Reading an antibody interface with an archaeal ArsR family regulator

The target is an ArsR family transcriptional regulator from Archaea, possibly one domain of it, and the binder is an antibody Fv. All structures and binding effects here are computed estimates that only experiments could confirm.

Target: MSENMCGSETFDGIPEVPDEVGGMVERAGGIDKIVRGLPSEDVLTEKCQIFAALSSSVRLRIMYILAGADLCPSAIKVLTGMSESRISYHLDILEGAGLVKHGPWRRWRIYSLTEEGRAFMYASERSDANAI

Starting design: VH: DVQLQESGPSLVKPSQTLSLTCSVTGDSISKGLWSWIRKFPGNRLEYMGYVDDDGDTEYNPSLKSRISITRDTSKNQYYLDLNSVTTEDTATYYCANLMKNYWGQGTLVTVSA VL: DIVLTQSPATLSVTPGNSVSLSCRASQSVNNFLHWYQQKSHESPRLLIKYANKLESGIPSRFSGSGSGTDFTLSINSVETEDFGMYFCQQTLTDNPTFGGGTKLEIK

Backbone model:
């Protein structure tokens, strides 16, 4: 049975860690302040729902495509080689997760990333650029 | 008014291929995700797969080695072939389009020697 | 594959009482969870789509709630026509799986 190195003590009871780690916790305002800064369970659940929608290589591909341009489903069909019905199925899932939206433009229904969808892609594209 | 109707044999012998037809009236199968779903005697529902606008398919992984779903848009029909059946494939088979909430009436297929 | 676990397996109720049926997913399905009713010798009947949206033509005594992994179908003041099987289904993945069902039967 391991000791509770990071979780069983009060302010003064920070487990055996290097002195510089203890100093970092204290500069952050102590353990209580760090815990108060955690997102709520509702926020964590919402983020898990976003990741569930993105747990698909097909839907990730659609996200990357829409990061490059706002497109109608017909254009997405050309870029992916998937049927329009399969694309519509996946677009519905992404829209339900708040990652994409659509609106009219002339005679077309145009899909684009939401602010939240674009933020995810910005973080993802930075990770991709660092992979070399 | 859209109707889906399953047809085919009600009795199939083990090791044979189970073949069913779904005839669709009131809507075209040229667009959509057209699926097969079955209900076993214990009331368990199992999604089997679909065929799409381009004739491409997605199958339940547990059936992938034995299932084929095809279509004929000129007849407005799509089909199920399930190879190498056993008594465990005895079920009521439904054709369906889940996104449009279309369901057939179902057809009982018994696999028995 | 996403496993949907429905409970209880059987629920006995006197007409007029209210009930709640549970569906729990092995991982988040967001709101892509739907509820069906199936009576003997009939096709499944869609009741609730996207966790909480009542399908057209379905009585308002049916309602759905939940998101992520835990979902509930509620029937306020059960009527005799409501007895039968109830299934949840997820459509987040390319293999839309069903729950094992709950049988609603008269006390």
């Amino acid at each position: 049975m391991s000791e509770n190195m990071c979780g069983s003590e009060t302010f003064d009871g920070i487990p055996e860690v290097p002195d510089e780690v203890g100093g970092m916790v204290e500069r952050a305002g102590g353990i209580d302040k760090i815990v108060r800064g955690l997102p709520s369970e509702d926020v964590l659940t919402e983020k898990c729902q976003i990741f569930a929608a993105l747990s698909s290589s097909v839907r990730l591909r659609i996200m990357y495509i829409l990061a490059g341009a706002d497109l109608c489903p017909s254009a997405i069909k050309v870029l992916t080689g998937m049927s329009e019905s399969r694309i519509s199925y996946h677009l519905d899932i992404l829209e339900g997760a708040g990652l994409v939206k659509h609106g009219p433009w002339r005679r077309w229904r145009i899909y684009s990333l939401t602010e939240e969808g674009r933020a995810f892609m910005y973080a993802s594209e930075r990770s991709d650029a660092n992979a070399i | 008014d859209v109707q889906l109707q399953e047809s085919g044999p009600s009795l199939v012998k083990p090791s044979q291929t189970l073949s069913l037809t779904c005839s669709v009236t009131g809507d075209s199968i040229s667009k959509g995700l057209w699926s097969w779903i079955r209900k076993f005697p214990g009331n368990r529902l199992e999604y089997m797969g679909y065929v799409d606008d381009d004739g491409d398919t997605e199958y339940n992984p547990s059936l992938k080695s034995r299932i084929s779903i095809t279509r004929d848009t000129s007849k407005n029909q799509y089909y199920l072939d399930l190879n190498s059946v056993t008594t465990e494939d005895t079920a009521t088979y439904y054709c369906a389009n889940l996104m449009k909430n279309y369901w057939g009436q179902g057809t009982l297929v018994t696999v028995s020697a | 594959d996403i496993v949907l676990t429905q409970s209880p397996a059987t629920l006995s109720v006197t007409p007029g009482n209210s009930v709640s049926l549970s569906c729990r997913a092995s991982q988040s399905v967001n709101n892509f969870l739907h509820w069906y009713q199936q009576k003997s010798h009939e096709s499944p009947r869609l009741l609730i789509k996207y966790a909480n949206k009542l399908e057209s033509g379905i009585p308002s005594r049916f309602s759905g709630s939940g998101s992520g992994t835990d979902f509930t179908l509620s029937i306020n003041s059960v009527e005799t026509e409501d007895f039968g099987m109830y299934f949840c289904q997820q459509t987040l993945t390319d293999n839309p799986t069903f729950g094992g069902g709950t049988k609603l039967e008269i006390k």

Numbering is sequential along each chain. Binder residues are marked VH or VL, and unmarked residues belong to the target.

The starting design, our first lead, sits on a mostly helical surface. VH makes salt bridges to Lys77, Glu84 and Arg86, and hydrogen bonds to Ser83 and Ser85. VL lies against Gln49, Ala52, Asp92 and Ile93, while its CDR-L3 backbone hydrogen bonds to Arg59 and Tyr89.

1. VH Gly32 to Asp, in CDR-H1, ranks worse than the current lead. The backbone hydrogen bond to Ser85 survives, but VH Lys31 loses its salt bridge to Glu84, and VH Leu33 and VH Met99 leave Tyr89. Adding a charged side chain may unsettle the loop.

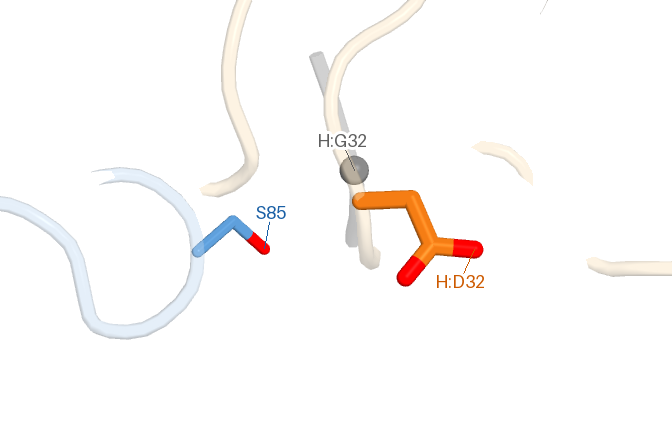
VH Gly32 to Asp beside Ser85, with the old side chain gray, the new one orange and target residues blue. In every panel, a dashed line is a polar contact in that particular model; a bond that most other predictions lack is treated as absent in the text.

2. VL Asn30 to Arg, in CDR-L1, makes predicted binding weaker. Asparagine rests against Gln49, whereas the arginine cannot be placed reliably, so the contacts offer no clear explanation.

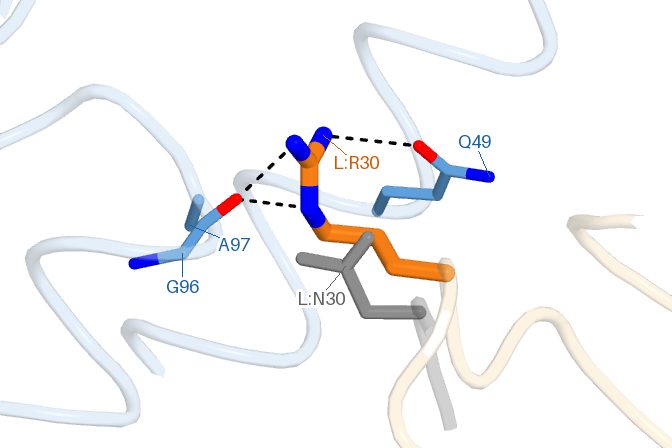
VL Asn30 to Arg, with Gln49, Gly96 and Ala97.

3. With VL Ser28 to Asn in CDR-L1 and VL Pro96 to Lys in CDR-L3, computed binding goes up. Asparagine settles against Cys48, Gln49 and Ala52, which serine only grazed. Lysine reaches Tyr89, where proline had no lasting target contact, and VH Asp52 gains a salt bridge to Arg86. Longer side chains plausibly fill gaps, though neither can be credited alone. Both enter the current lead.

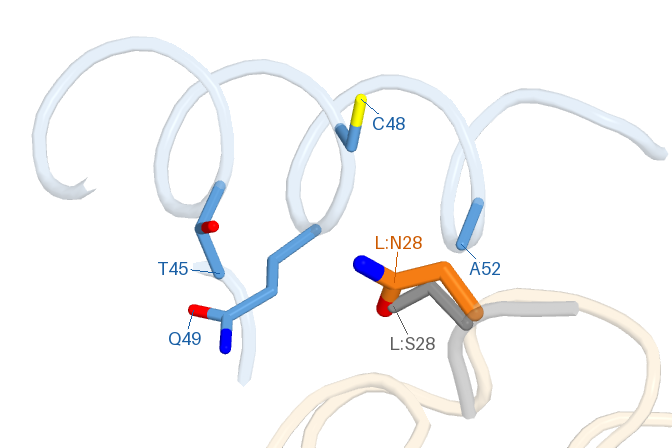
VL Ser28 to Asn, with Thr45, Cys48, Gln49 and Ala52.

4. The predicted effect of VH Asp54 to Tyr, in CDR-H2, is negative. Aspartate forms a salt bridge with Lys77 and touches Ser83. Tyrosine lies against both and adds Met82, but this broader packing apparently cannot replace the charge pair.

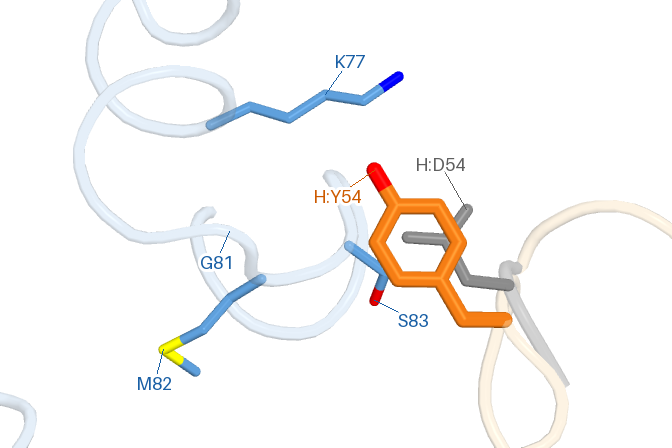
VH Asp54 to Tyr, with Lys77, Gly81, Met82 and Ser83.

5. VL Asn30 to Arg, now made in the current lead, ranks far worse. Here asparagine both touches Gln49 and hydrogen bonds to its backbone. Arginine's position is again uncertain, hinting that a compact amide suits this spot better than a long, charged side chain.

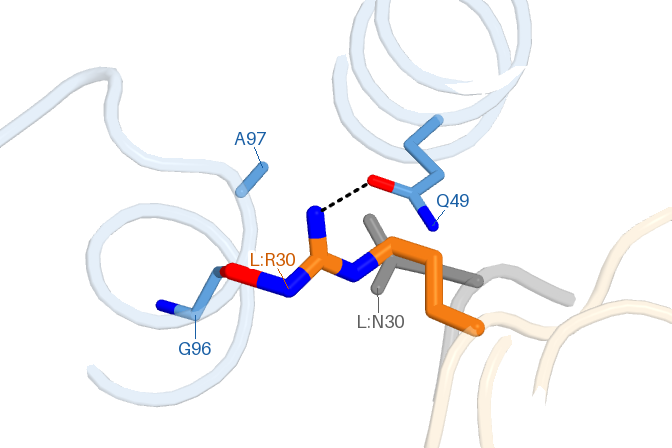
VL Asn30 to Arg, with Gln49, Gly96 and Ala97.

6. Combining VH Asp54 to Tyr with VL Leu92 to Gln, in CDR-L3, leaves the design far less likely to bind, by the model. The Lys77 salt bridge disappears again. Glutamine keeps leucine's contact with Ile93, but loses the Ala52 packing and the backbone hydrogen bonds to Arg59 and Tyr89. Since the drop exceeds that for tyrosine alone, replacing the nonpolar leucine probably adds its own cost.

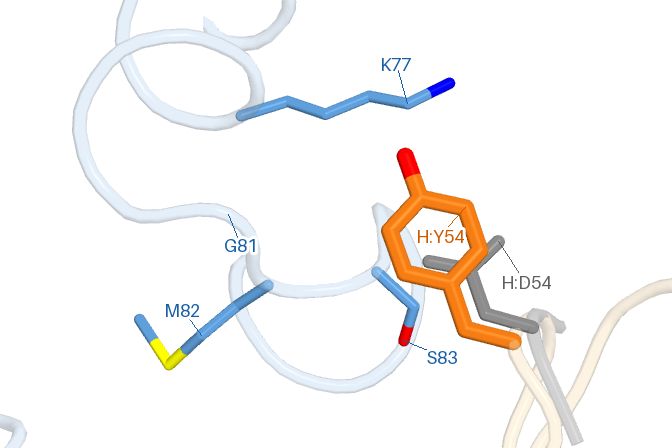
VH Asp54 to Tyr, with Lys77, Gly81, Met82 and Ser83.

7. For VH Tyr50 to Trp with VH Asp52 to Glu, both in CDR-H2, computed binding goes down. Tryptophan trades tyrosine's hydrogen bond and packing with Arg86 for contact with Tyr89. Glutamate keeps aspartate's bonds to Ser83 and Arg86, but the VH Asp54 bridge to Lys77 and the VH Glu58 bridge to Arg86 are lost. The extra bulk may disturb this polar network, with either substitution or both responsible.

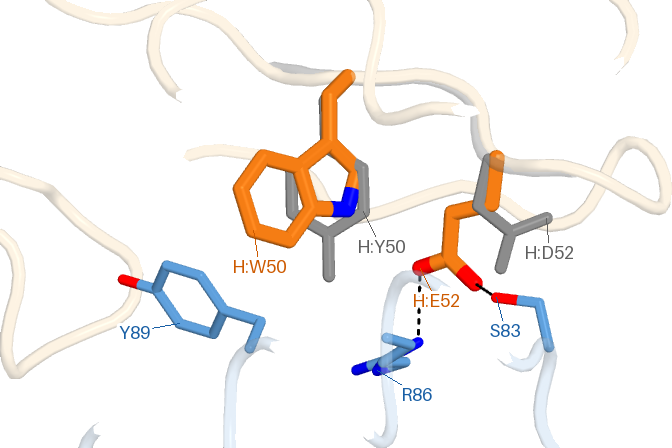
VH Tyr50 to Trp and VH Asp52 to Glu, with Ser83, Arg86 and Tyr89.

8. VL Phe32 to Tyr, in CDR-L1, gives stronger predicted binding. Phenylalanine simply lies against Asp92 and Ile93. Tyrosine stays on Ile93 and hydrogen bonds to the side chain and backbone of Asp92, so its added hydroxyl likely explains the gain. It joins the current lead.

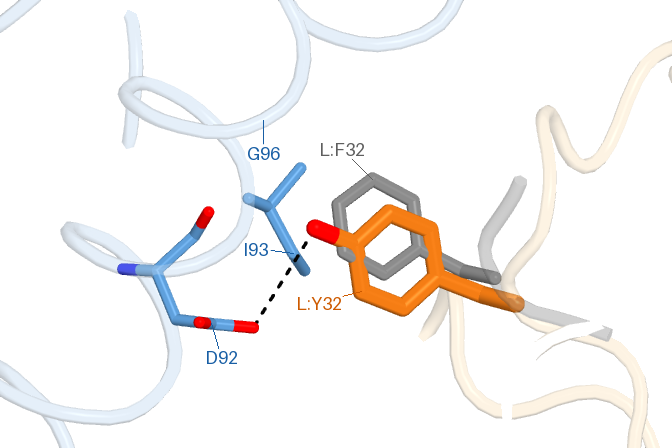
VL Phe32 to Tyr, with Asp92, Ile93 and Gly96.

9. VL Asn28 to Ser together with VL Asn30 to Arg ranks far worse. Serine exchanges asparagine's Ala52 packing for a hydrogen bond to Gln49. Arginine is now placed, keeping the Gln49 contacts and reaching Ala97 and the Gly96 backbone, while VH Asp52 loses its Arg86 salt bridge. These contacts do not readily explain so large a drop, and the two effects cannot be separated.

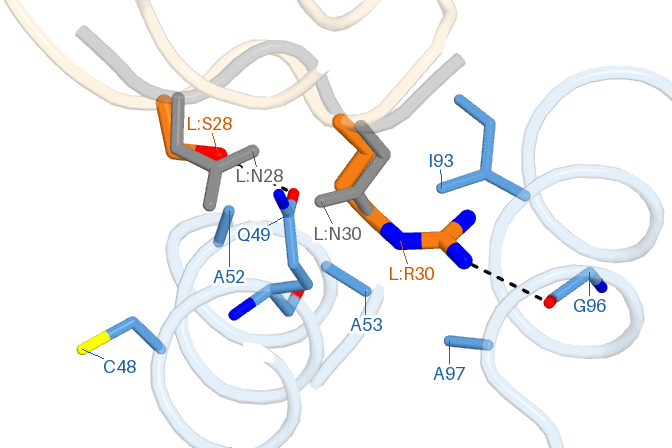
VL Asn28 to Ser and VL Asn30 to Arg, with nearby residues including Gln49, Ala52, Gly96 and Ala97.

10. VL Thr91 to Ser, in CDR-L3, leaves computed binding about the same. Both residues hydrogen bond to Tyr89 through their backbone, which probably makes threonine's methyl group dispensable. The current lead keeps threonine.

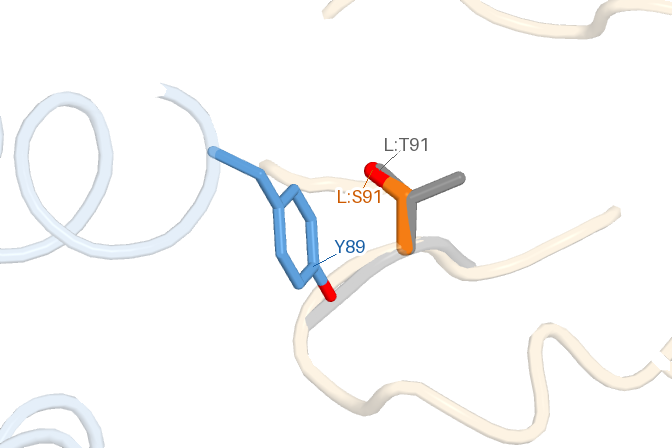
VL Thr91 to Ser, with Tyr89.

11. After VH Asp54 to Asn, predicted binding is far weaker. Asparagine has nearly the same shape and still touches Ser83, but it cannot form the Lys77 salt bridge, and new VL contacts elsewhere do not compensate. Together with the tyrosine result, this points to negative charge as the key property here.

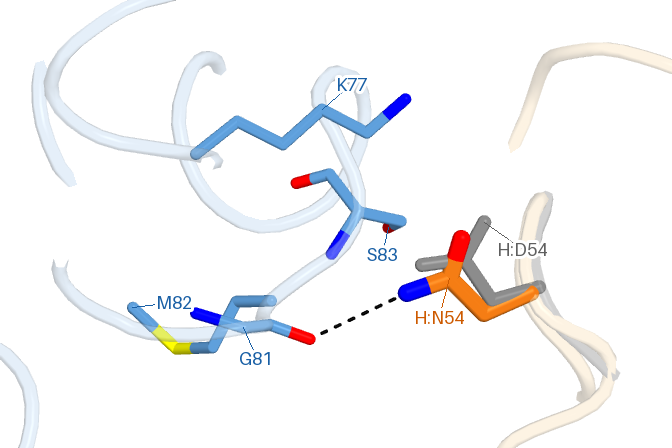
VH Asp54 to Asn, with Lys77, Gly81, Met82 and Ser83.

12. VL Asp94 to Glu, in CDR-L3, has a positive predicted effect. Aspartate only brushes Tyr89 and His90. Glutamate packs against both, hydrogen bonds to His90 and forms a salt bridge with Arg86, although VH Asp52 loses its own bridge there. One extra methylene seems to bring the charge within reach. The substitution is carried into the current lead.

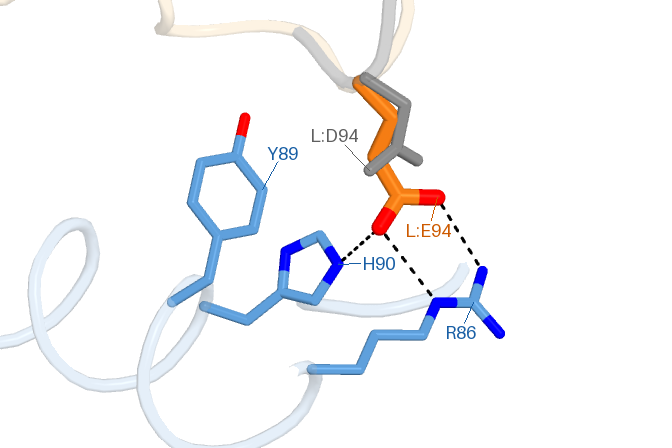
VL Asp94 to Glu, with Arg86, Tyr89 and His90.

13. VL Tyr50 to Met, in CDR-L2, ranks about level with the current lead and is not kept. Tyrosine scarcely meets Asp92 and methionine makes no persistent target contact, so this position appears peripheral.

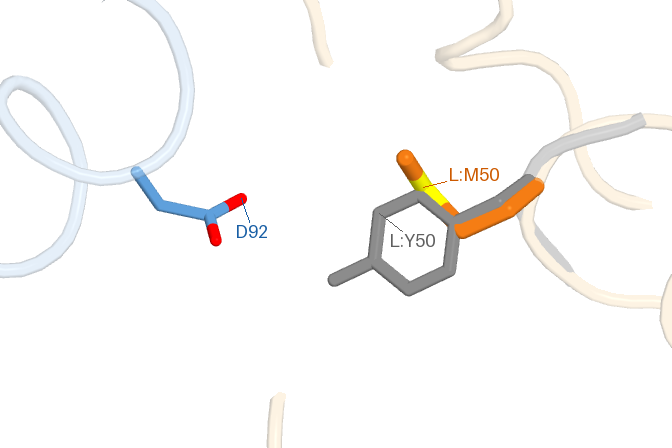
VL Tyr50 to Met, with Asp92.

14. With VH Leu33 to His, in CDR-H1, the design is about as likely to bind, by the model. Histidine retains leucine's Ser85 contact, packs against Arg86 and hydrogen bonds to its backbone. Meanwhile VH Lys31 loses its Glu84 salt bridge, VH Tyr50 its Arg86 hydrogen bond and VL Lys96 its Tyr89 contact. Gains and losses may cancel, and leucine stays.

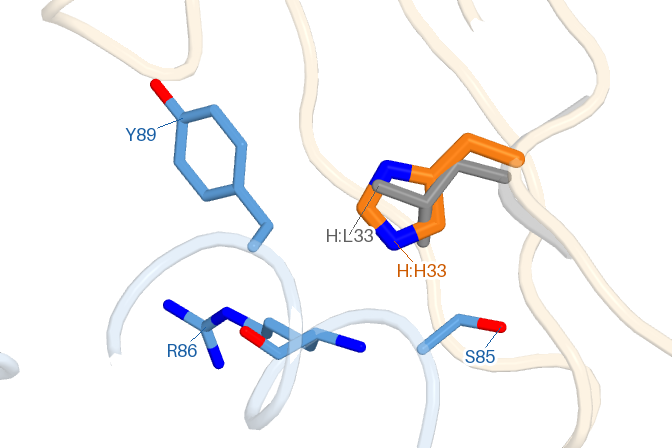
VH Leu33 to His, with Ser85, Arg86 and Tyr89.

15. VL Leu92 to Arg sends computed binding down. Arginine preserves the Ala52 packing and the backbone bonds to Arg59 and Tyr89, but puts a positive charge near Arg59. Repulsion is a plausible cause, and the glutamine trial likewise suggests that this position prefers a nonpolar side chain.

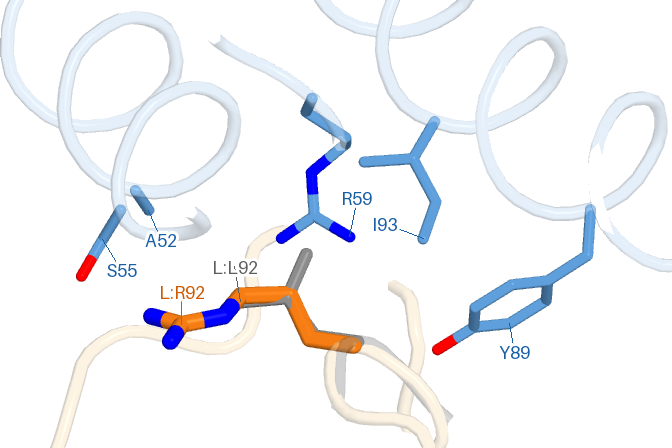
VL Leu92 to Arg, with Ala52, Ser55, Arg59, Tyr89 and Ile93.

The best design is the lead from trial 12, carrying VL Ser28 to Asn, VL Phe32 to Tyr, VL Asp94 to Glu and VL Pro96 to Lys. It ranks far better than the start, and its interface is predicted with confidence.

Final design: VH: DVQLQESGPSLVKPSQTLSLTCSVTGDSISKGLWSWIRKFPGNRLEYMGYVDDDGDTEYNPSLKSRISITRDTSKNQYYLDLNSVTTEDTATYYCANLMKNYWGQGTLVTVSA VL: DIVLTQSPATLSVTPGNSVSLSCRASQNVNNYLHWYQQKSHESPRLLIKYANKLESGIPSRFSGSGSGTDFTLSINSVETEDFGMYFCQQTLTENKTFGGGTKLEIK

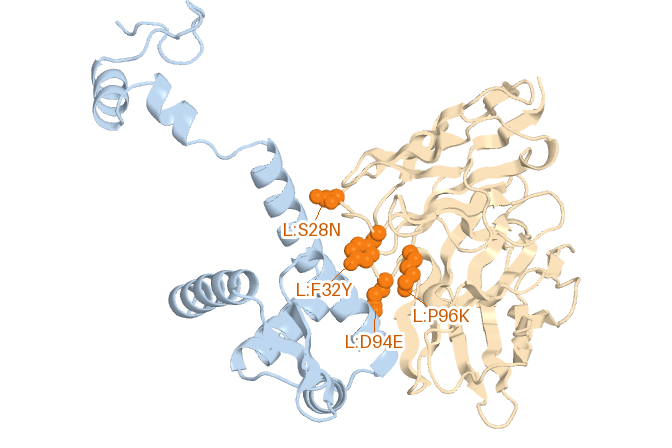
The final complex, with the target pale blue, the binder pale orange and side chains that differ from the start as orange spheres.

What does this target want? The predictions favor acidic side chains facing its basic residues: VH Asp54 at Lys77, and VH Glu58 and the long-reaching VL Glu94 at Arg86. They favor keeping the polar network that VH Tyr50, VH Asp52 and VH Asp53 form around Ser83, Ser85 and Arg86, with a small VH Gly32 alongside. In VL, they favor a hydroxyl-bearing ring at position 32 for Asp92 and Ile93, a compact asparagine at 30 for Gln49, and a nonpolar leucine at 92 against Ala52, with the CDR-L3 backbone bonded to Arg59 and Tyr89. VL Asn28 and VL Lys96 are supported as a pair.

The predictions argue against removing the charge at VH 54, placing aspartate at VH 32, enlarging VH 50 and VH 52 together, or putting arginine at VL 30 or VL 92.